A binder for this site must cover a patch of leucine, valine and alanine side chains set among glutamates, arginines, histidines and a lysine. Burying nonpolar surface is generally favorable, while taking water away from a charge is costly unless a polar partner replaces it. The site lies on the helices of a hemerythrin-like domain-containing protein from Gammaproteobacteria.

Target sequence: MNAIDLLKADHKVVLDLLEQLSATTERAVKKRVELINKLELELYVHTHIEEEIFYPAYKKAGEKEQAKMYFEAIEEHRAVDALVLPHLKTTAPDSVEFSGRAKVLKELLEHHIEEEEESMFKEAKKLLPAAQLKELGAQMEARKASLKSELLQQRKAA

Starting design, a three-helix minibinder of 63 residues: QEEYIKDRLRGMSASFFEFLYRLIRRALGQDGSDDAFLRFFLQALEEVAADNPELAERLRRLR

Backbone model:
Amino acid sequence: MNAIDLLKADHKVVLDLLEQLSATTERAVKKRVELINKLELELYVHTHIEEEIFYPAYKKAGEKEQAKMYFEAIEEHRAVDALVLPHLKTTAPDSVEFSGRAKVLKELLEHHIEEEEESMFKEAKKLLPAAQLKELGAQMEARKASLKSELLQQRKAA
Amino acid sequence: QEEYIKDRLRGMSASFFEFLYRLIRRALGQDGSDDAFLRFFLQALEEVAADNPELAERLRRLR
């Protein structure tokens, strides 16, 4: 699977989880906690393979415009994983604040995903040879497996 | 905490700033909420914009 197809598949998983979260009510306490934990895992792995492997290759193949998009994409990741998602995780699942904070998370990620798929990924297909996209995909698959293994080991050690 | 949030928000593009500001403001207005985090987030966006002429102009148009 090439790098772009892999990332789009991750986006589908994240978008589906966000739709499920949005469909819950304050009564769905266990489901809301489960969905947040799944989102956290998927986003952690997804953003790491992007920032470590895909984004650097995209920036290197491009010029100033691609470098600008590179830094903007990282700042959008930070808004999610350093600000919005951590506060949602500490929000009571049956609270009024949860619904509002969950909506912010969903809209932020939808915006970010749309920008990637409608701009960055289309440019990357023009800038990166098909063979390189396949190689990057293989590297990202291996890194994703390594990251999931590390998280599992951290749970056993705790 | 407030300085950490502002540090993470410095460097955003004007386009992303405008999107994010509208999103947070809409979230605060939608339920009449006193959500302390969303208020801090909105305030941090305004303070970051105060030191950036391009963002300050975008903020002026949004108000």
């Amino acid at each position: 699977m090439n790098a772009i197809d892999l990332l789009k598949a991750d986006h589908k998983v994240v978008l589906d989880l966000l739709e499920q979260l949005s469909a819950t009510t304050e009564r769905a306490v266990k489901k809301r906690v489960e969905l947040i934990n799944k989102l956290e895992l998927e986003l952690y792995v997804h953003t790491h393979i992007e920032e470590e492997i895909f984004y650097p290759a995209y920036k290197k193949a491009g010029e100033k415009e691609q470098a600008k998009m590179y830094f903007e994409a990282i700042e959008e990741h930070r808004a999610v994983d350093a600000l919005v998602l951590p506060h949602l995780k500490t929000t009571a699942p049956d609270s009024v604040e949860f619904s509002g904070r969950a909506k912010v998370l969903k809209e932020l990620l939808e915006h970010h995903i749309e920008e990637e798929e409608e701009s960055m990924f289309k440019e990357a297909k023009k800038l990166l040879p098909a063979a390189q996209l396949k190689e990057l995909g293989a590297q990202m698959e291996a890194r994703k497996a390594s990251l999931k293994s590390e998280l599992l080991q951290q749970r056993k050690a705790a | 905490q407030e300085e950490y949030i502002k540090d993470r928000l410095r460097g955003m593009s004007a386009s992303f700033f405008e999107f994010l500001y509208r999103l947070i403001r809409r979230a605060l207005g939608q339920d009449g909420s006193d959500d302390a985090f969303l208020r801090f987030f909105l305030q941090a966006l305004e303070e970051v914009a105060a030191d950036n002429p391009e963002l300050a102009e975008r903020l002026r148009r949004l108000r």

Every structure and every effect on binding described here comes from computation, not from experiment. Each trial mutates the best design so far, the incumbent, and is compared with it. Target residues are always identified as such; all others belong to the binder.

Trial 1 makes F37I in helix 3, where the phenylalanine rests against target H87 and R101. The bottom line on F37I is much poorer predicted binding. The variant has no reliable placement on the target. Isoleucine is still hydrophobic, so its shape, branched close to the backbone, may be the difficulty.

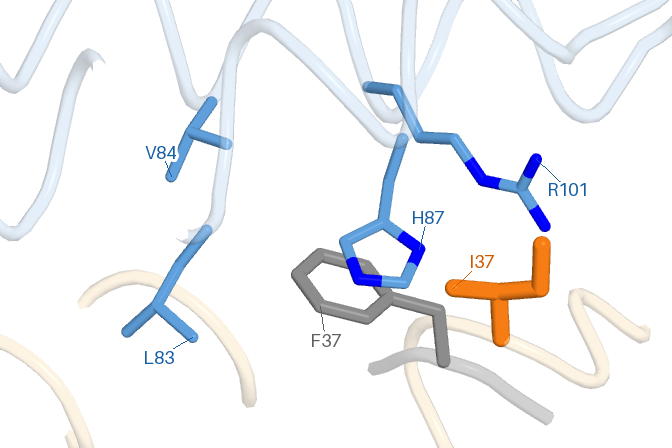
F37I, with the old side chain in gray, the new one in orange, and target L83, V84, H87 and R101 in blue. Throughout, dashed lines are the polar contacts of just the one model drawn; some don't hold up in repeat predictions, and the text doesn't count them.

Trial 2 combines R8P/F16Q/R26A/D31L. R8 in helix 1 lies against target R78. In helix 2, F16 covers target E76, A79 and L108, R26 forms a salt bridge with target E107, and D31 has no steady partner. This variant is expected to lose a great deal of affinity. No dependable complex emerges. A proline in a helix, a lost aromatic ring and a lost charge pair could each contribute.

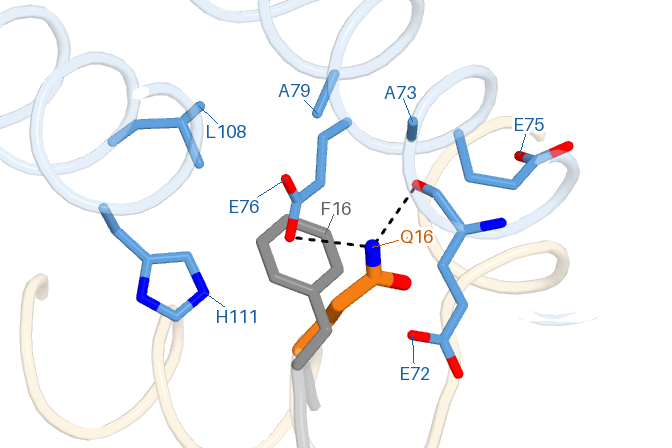
F16Q beside target E72, A73, E75, E76, A79, L108 and H111.

Trial 3, F37H, puts a different ring in place of the one touching target H87 and R101. The variant's computed affinity falls sharply. Its position on the target is uncertain. Aromatic character alone seems insufficient here, histidine being smaller and more polar than phenylalanine.

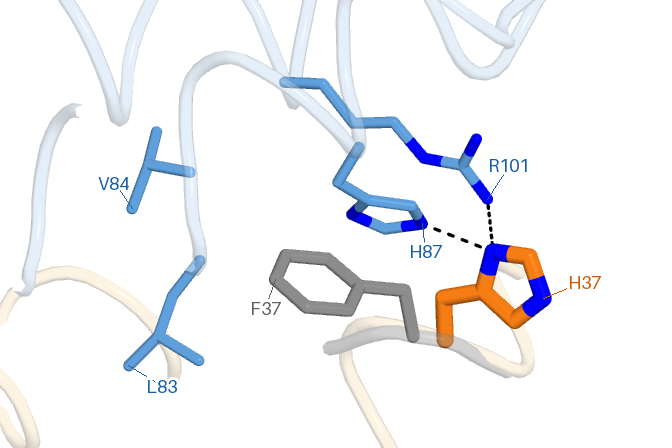
F37H with target L83, V84, H87 and R101.

Trial 4, R8Y, replaces the arginine that lies against the equally positive target R78. The bottom line is poorer predicted binding. Y8 touches target R78 and L83, while L9 loses its contact with target L83. Removing a repulsion ought to help, but the bulky ring may gain its place at a neighbor's expense.

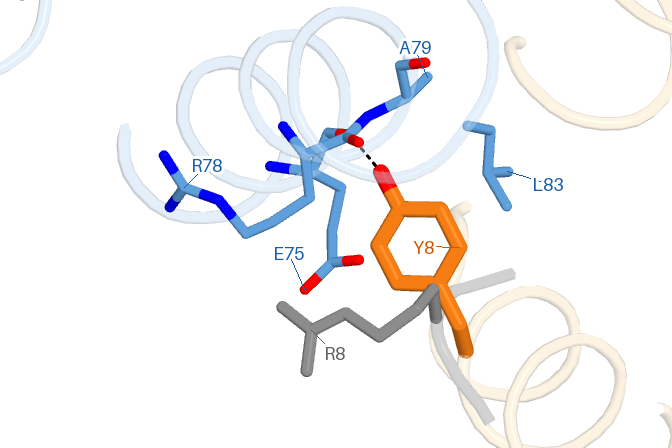
R8Y near target E75, R78, A79 and L83.

Trial 5 makes R8G/L9K/L23M/I24E. In helix 1, R8 meets target R78 and L9 meets target L83; in helix 2, L23 covers target V104, E107 and L108, and I24 touches target V104. The variant is predicted to lose much of its affinity. It cannot be placed with confidence. Charges facing nonpolar surface and a helix-loosening glycine are plausible causes, though no mutation is isolated.

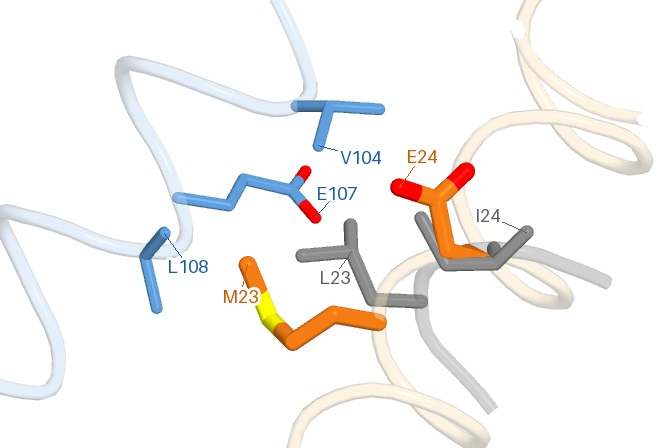
L23M/I24E opposite target V104, E107 and L108.

Trial 6 is Q1F/R10M/I24V/F41V. The terminal Q1 grazes target H87, and R10 in helix 1 grazes target E75. I24 sits on target V104, and F41 in helix 3 on target L83 and V84. Modelled affinity decreases. The bound arrangement is too uncertain to supply contacts, although the smaller valines might leave the nonpolar patch poorly covered.

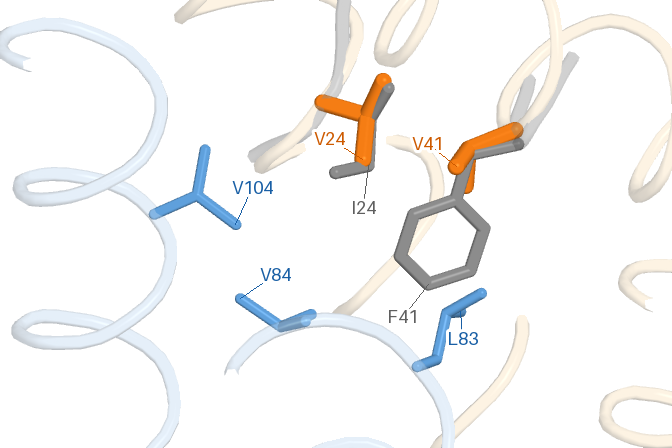
I24V/F41V with target L83, V84 and V104.

Trial 7, L23Y, changes only the leucine lying over target V104, E107 and L108. The bottom line on L23Y is far poorer binding in the prediction. No trustworthy pose is found, perhaps because a large, rigid ring does not fit between the helices here.

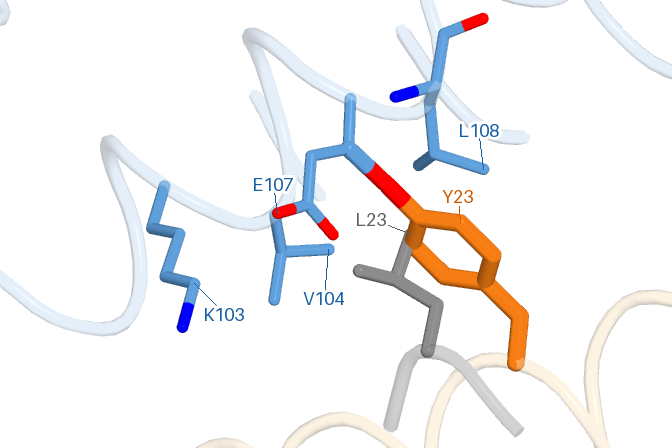
L23Y facing target K103, V104, E107 and L108.

Trial 8 makes D35Y in the loop between helices 2 and 3, where the aspartate touches target E97 and forms a salt bridge with target R101. The variant is expected to lose affinity heavily. Its binding geometry is unresolved. Neutral tyrosine cannot make the salt bridge, which suggests that this charge pair helps anchor the loop.

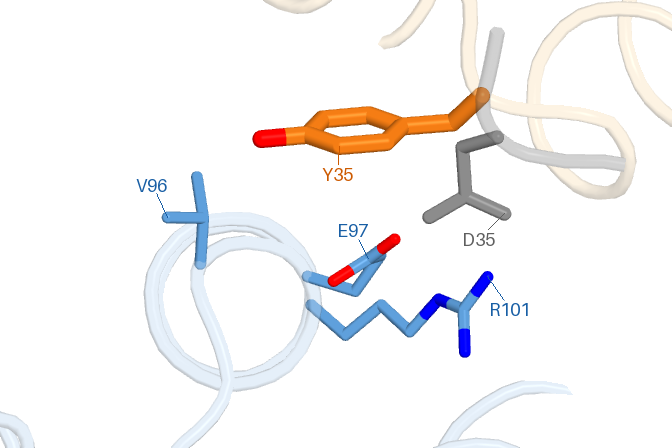
D35Y next to target V96, E97 and R101.

Trial 9, D31F, replaces a helix 2 aspartate that has no lasting contact with the target. Predicted affinity increases greatly, and the variant becomes the incumbent. F31 lies against target S99, G100 and K103. Elsewhere, R8 gains a salt bridge with target E75, and L9 leaves target L83. Glycine's lack of a side chain exposes a flat spot on the target helix, and covering it with a ring probably extends the interface.

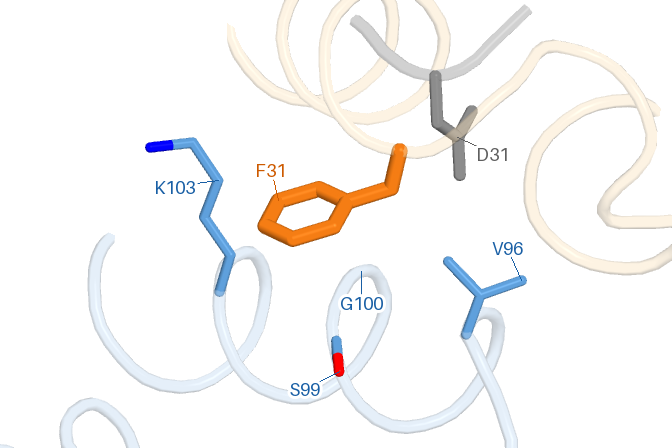
D31F with target V96, S99, G100 and K103.

Trial 10 adds E2Q/R8I/L23A/F41L. E2 in helix 1 has no steady partner, R8 pairs with target E75 and touches target R78, L23 covers target V104, E107 and L108, and F41 meets target L83. The bottom line is improved predicted binding, and all four mutations are carried forward.

I8 now rests on target R78, A79 and L83. A23 touches only target E107, L41 skims target L83 and V84, and Q2 stays free. In the first loop, M12 reaches target E76 and S13 hydrogen-bonds to it, while F16 loses target A79 and F19 loses target L108. Isoleucine may suit the nonpolar patch, and alanine may let the helices settle differently, but neither can be credited alone.

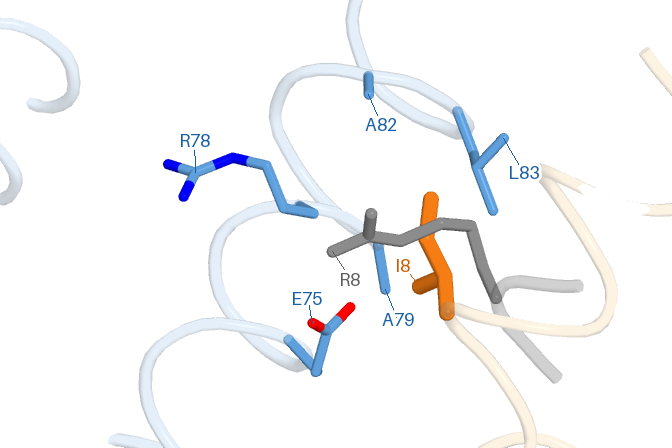
R8I among target E75, R78, A79, A82 and L83.

Trial 11, A23M, lengthens the side chain that touches target E107. The variant is predicted to lose affinity. M23 still contacts target E107, but the salt bridge from R26 to that glutamate disappears. The longer chain seems to disturb the charge pair without finding any new partner.

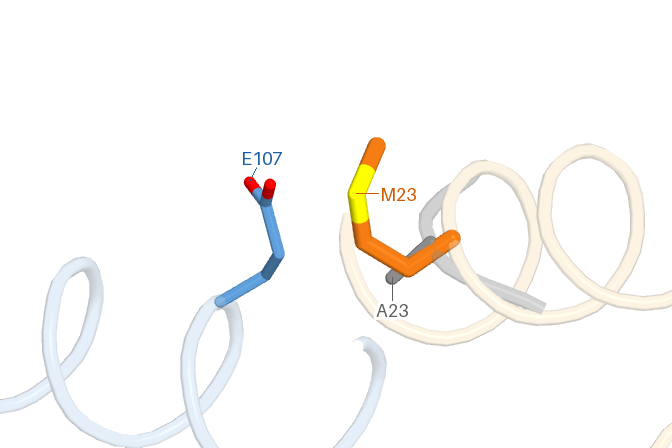
A23M beside target E107.

Trial 12 makes E46L at a helix 3 glutamate with no regular target contact. Computed affinity is about maintained, and the incumbent stays. L46 finds no partner either. A hydrophobic side chain presumably adds little unless there is target surface for it to cover.

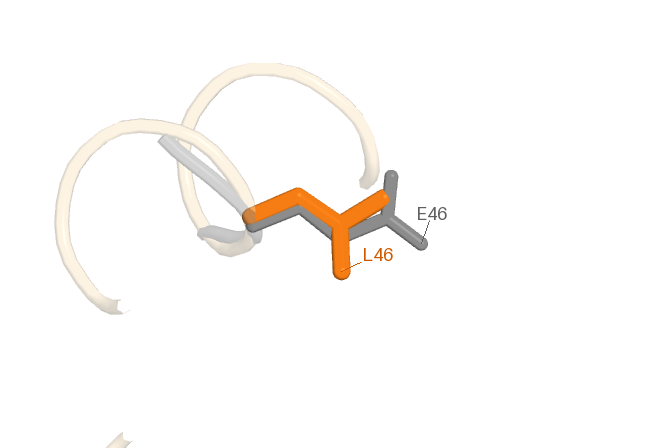
E46L, with no target residue close enough to be drawn.

Trial 13, E47Q, neutralizes the next glutamate, which also lacks a steady partner on the target. The bottom line is that predicted binding is essentially unaffected, and the mutation is not kept. Q47 remains outside the interface, where this charge apparently matters little.

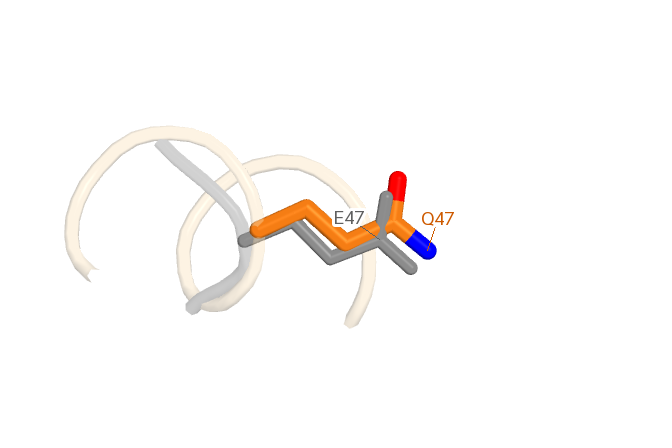
E47Q, with no target residue within drawing range.

Trial 14, F19K, replaces a helix 2 ring that lies against target E107 and H111. The variant is expected to gain affinity, and it becomes the incumbent. K19 keeps both partners. M12 adds target E75, F16 regains target A79 and A23 reaches target V104, while S15 loses a hydrogen bond to target E115 and Q30 leaves target K103. Lysine can pack with its hydrocarbon stem, and its charge may suit the acidic surroundings, although it makes no salt bridge in the model.

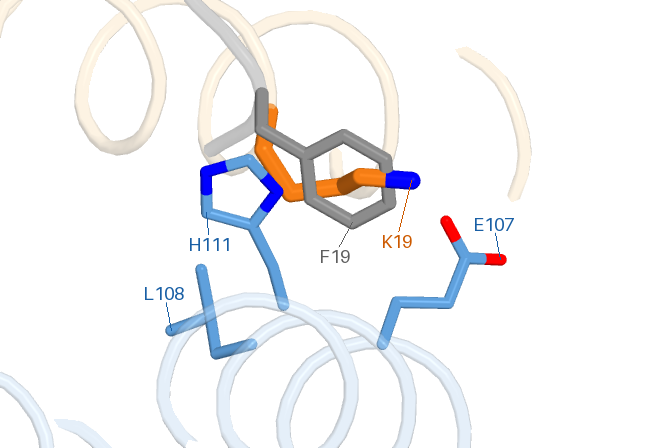
F19K near target E107, L108 and H111.

Trial 15 makes L38S in helix 3, where the leucine rests on target R101 and V104. Modelled affinity decreases. S38 merely brushes target H87. F31 picks up target E97 and D35 hydrogen-bonds to target H87, but M12 loses target E75, and both K19 and A23 lose target E107. Small, polar serine probably leaves a gap that shifts the wider interface.

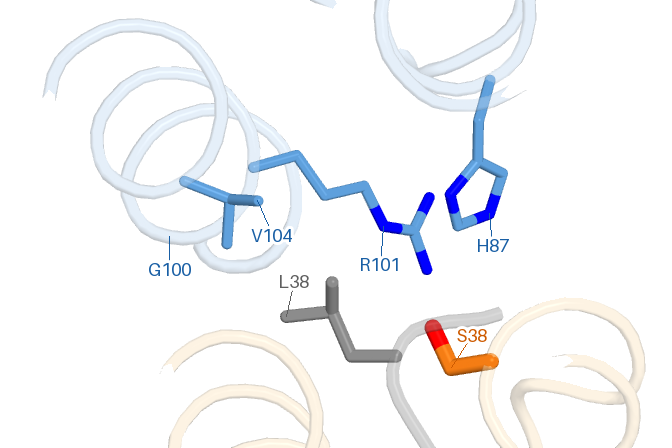
L38S with target H87, G100, R101 and V104.

Trial 16, M12V, shortens the loop residue lying along target E75 and E76. The bottom line on M12V is little change in predicted binding, so methionine stays. V12 touches the same glutamates, which suggests that methionine's length is not needed.

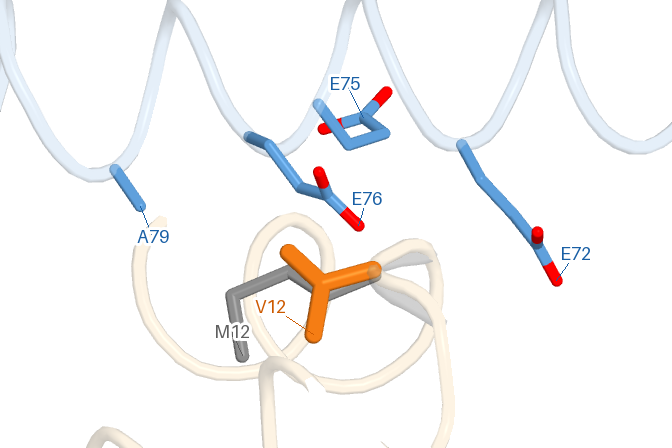
M12V alongside target E72, E75, E76 and A79.

Trial 17, F37L, changes the phenylalanine that now contacts target L83, V84, H87 and R101. The variant is predicted to keep roughly the incumbent's affinity and is not adopted. L37 retains only target H87 and R101. Leucine may fit better than isoleucine or histidine, being nonpolar and branched farther from the backbone. Those two are tested in the starting design, however, and this incumbent may simply be more tolerant.

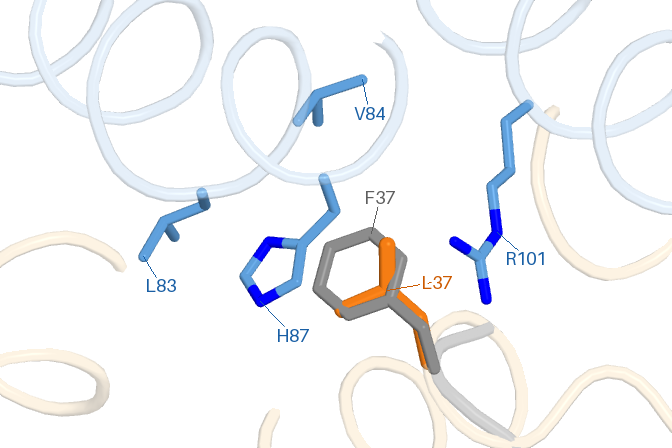
F37L against target L83, V84, H87 and R101.

Trial 18, L20A, trims a helix 2 leucine that sits on target L108. Computed affinity holds about level, and the incumbent is unchanged. A20 scarcely reaches target L108, and F16 loses target A79. The contacts do not explain why these losses cost so little.

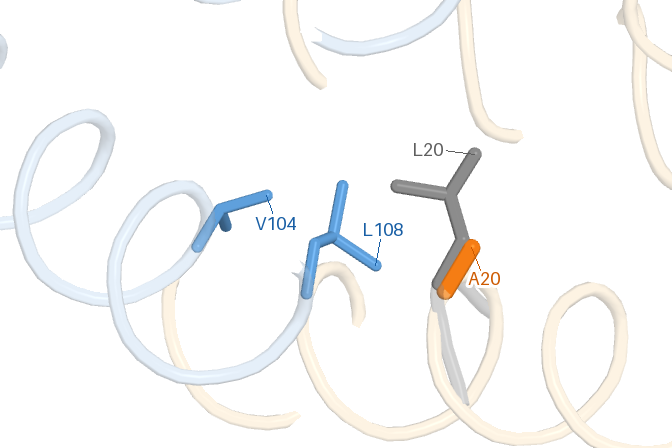
L20A near target V104 and L108.

Trial 19 combines Y4E/I5A/K19F/L20A. In helix 1, Y4 grazes target R78 and A82, and I5 rests on target L83. K19 meets target E107 and H111, and L20 meets target L108. The bottom line is about the same predicted binding, so none of these is kept.

E4 has no steady contact, A5 and F19 keep their predecessors' partners, and A20 only skims target L108. S15 regains target E115 and Q30 regains target K103, while F16 loses target A79 and A23 loses target V104. Undoing F19K might be expected to cost something, so either the other mutations compensate or lysine's advantage depends on its surroundings.

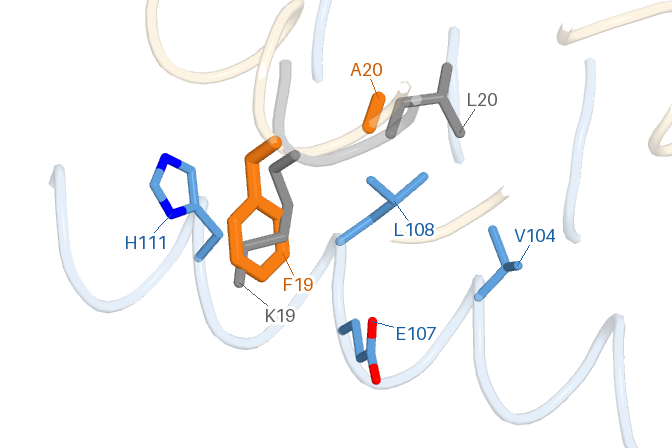
K19F/L20A with target V104, E107, L108 and H111.

The best design overall is the incumbent from trial 14, which carries E2Q/R8I/F19K/L23A/D31F/F41L. Its interface is modelled with confidence, and its predicted binding is far better than that of the starting design.

Final sequence: QQEYIKDILRGMSASFFEKLYRAIRRALGQFGSDDAFLRFLLQALEEVAADNPELAERLRRLR

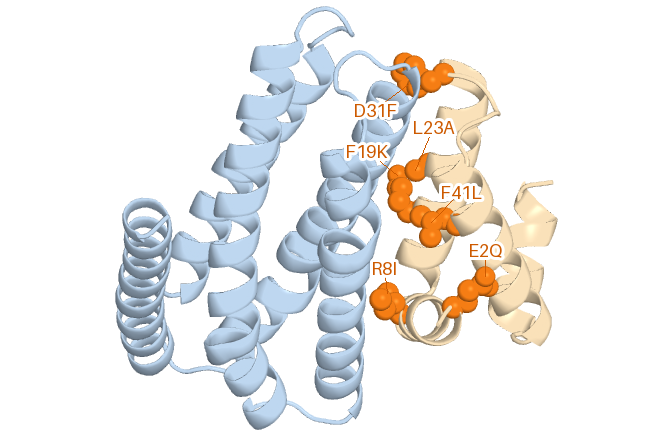
The whole final complex, with the target in pale blue, the binder in pale orange and the side chains that differ from the start as orange spheres.

The predictions favor a binder that spreads nonpolar side chains across this site. The clearest gain comes from phenylalanine at position 31, over target V96, S99, G100 and K103. Leucine at 38 covers target R101 and V104, and phenylalanine at 37 meets target H87 and R101, with leucine tolerated there in the final design. I8 on target R78, A79 and L83, F16 reaching from target E76 to target H112, and I24 on target V104 also belong to this surface, though the evidence for them comes from combined mutations.

Around it, the predictions favor complementary polar groups: D35 paired with target R101, R26 paired with target E107, lysine at 19 near that same glutamate, and S13 hydrogen-bonded to target E76. Position 23 does better with alanine than with methionine, while positions 12, 20, 46 and 47 accept the substitutions tried. The changes to avoid, according to the predictions, are tyrosine at 8, 23 or 35, isoleucine or histidine at 37, serine at 38 and, less certainly, charges facing the nonpolar patch or helix-breaking residues in helix 1.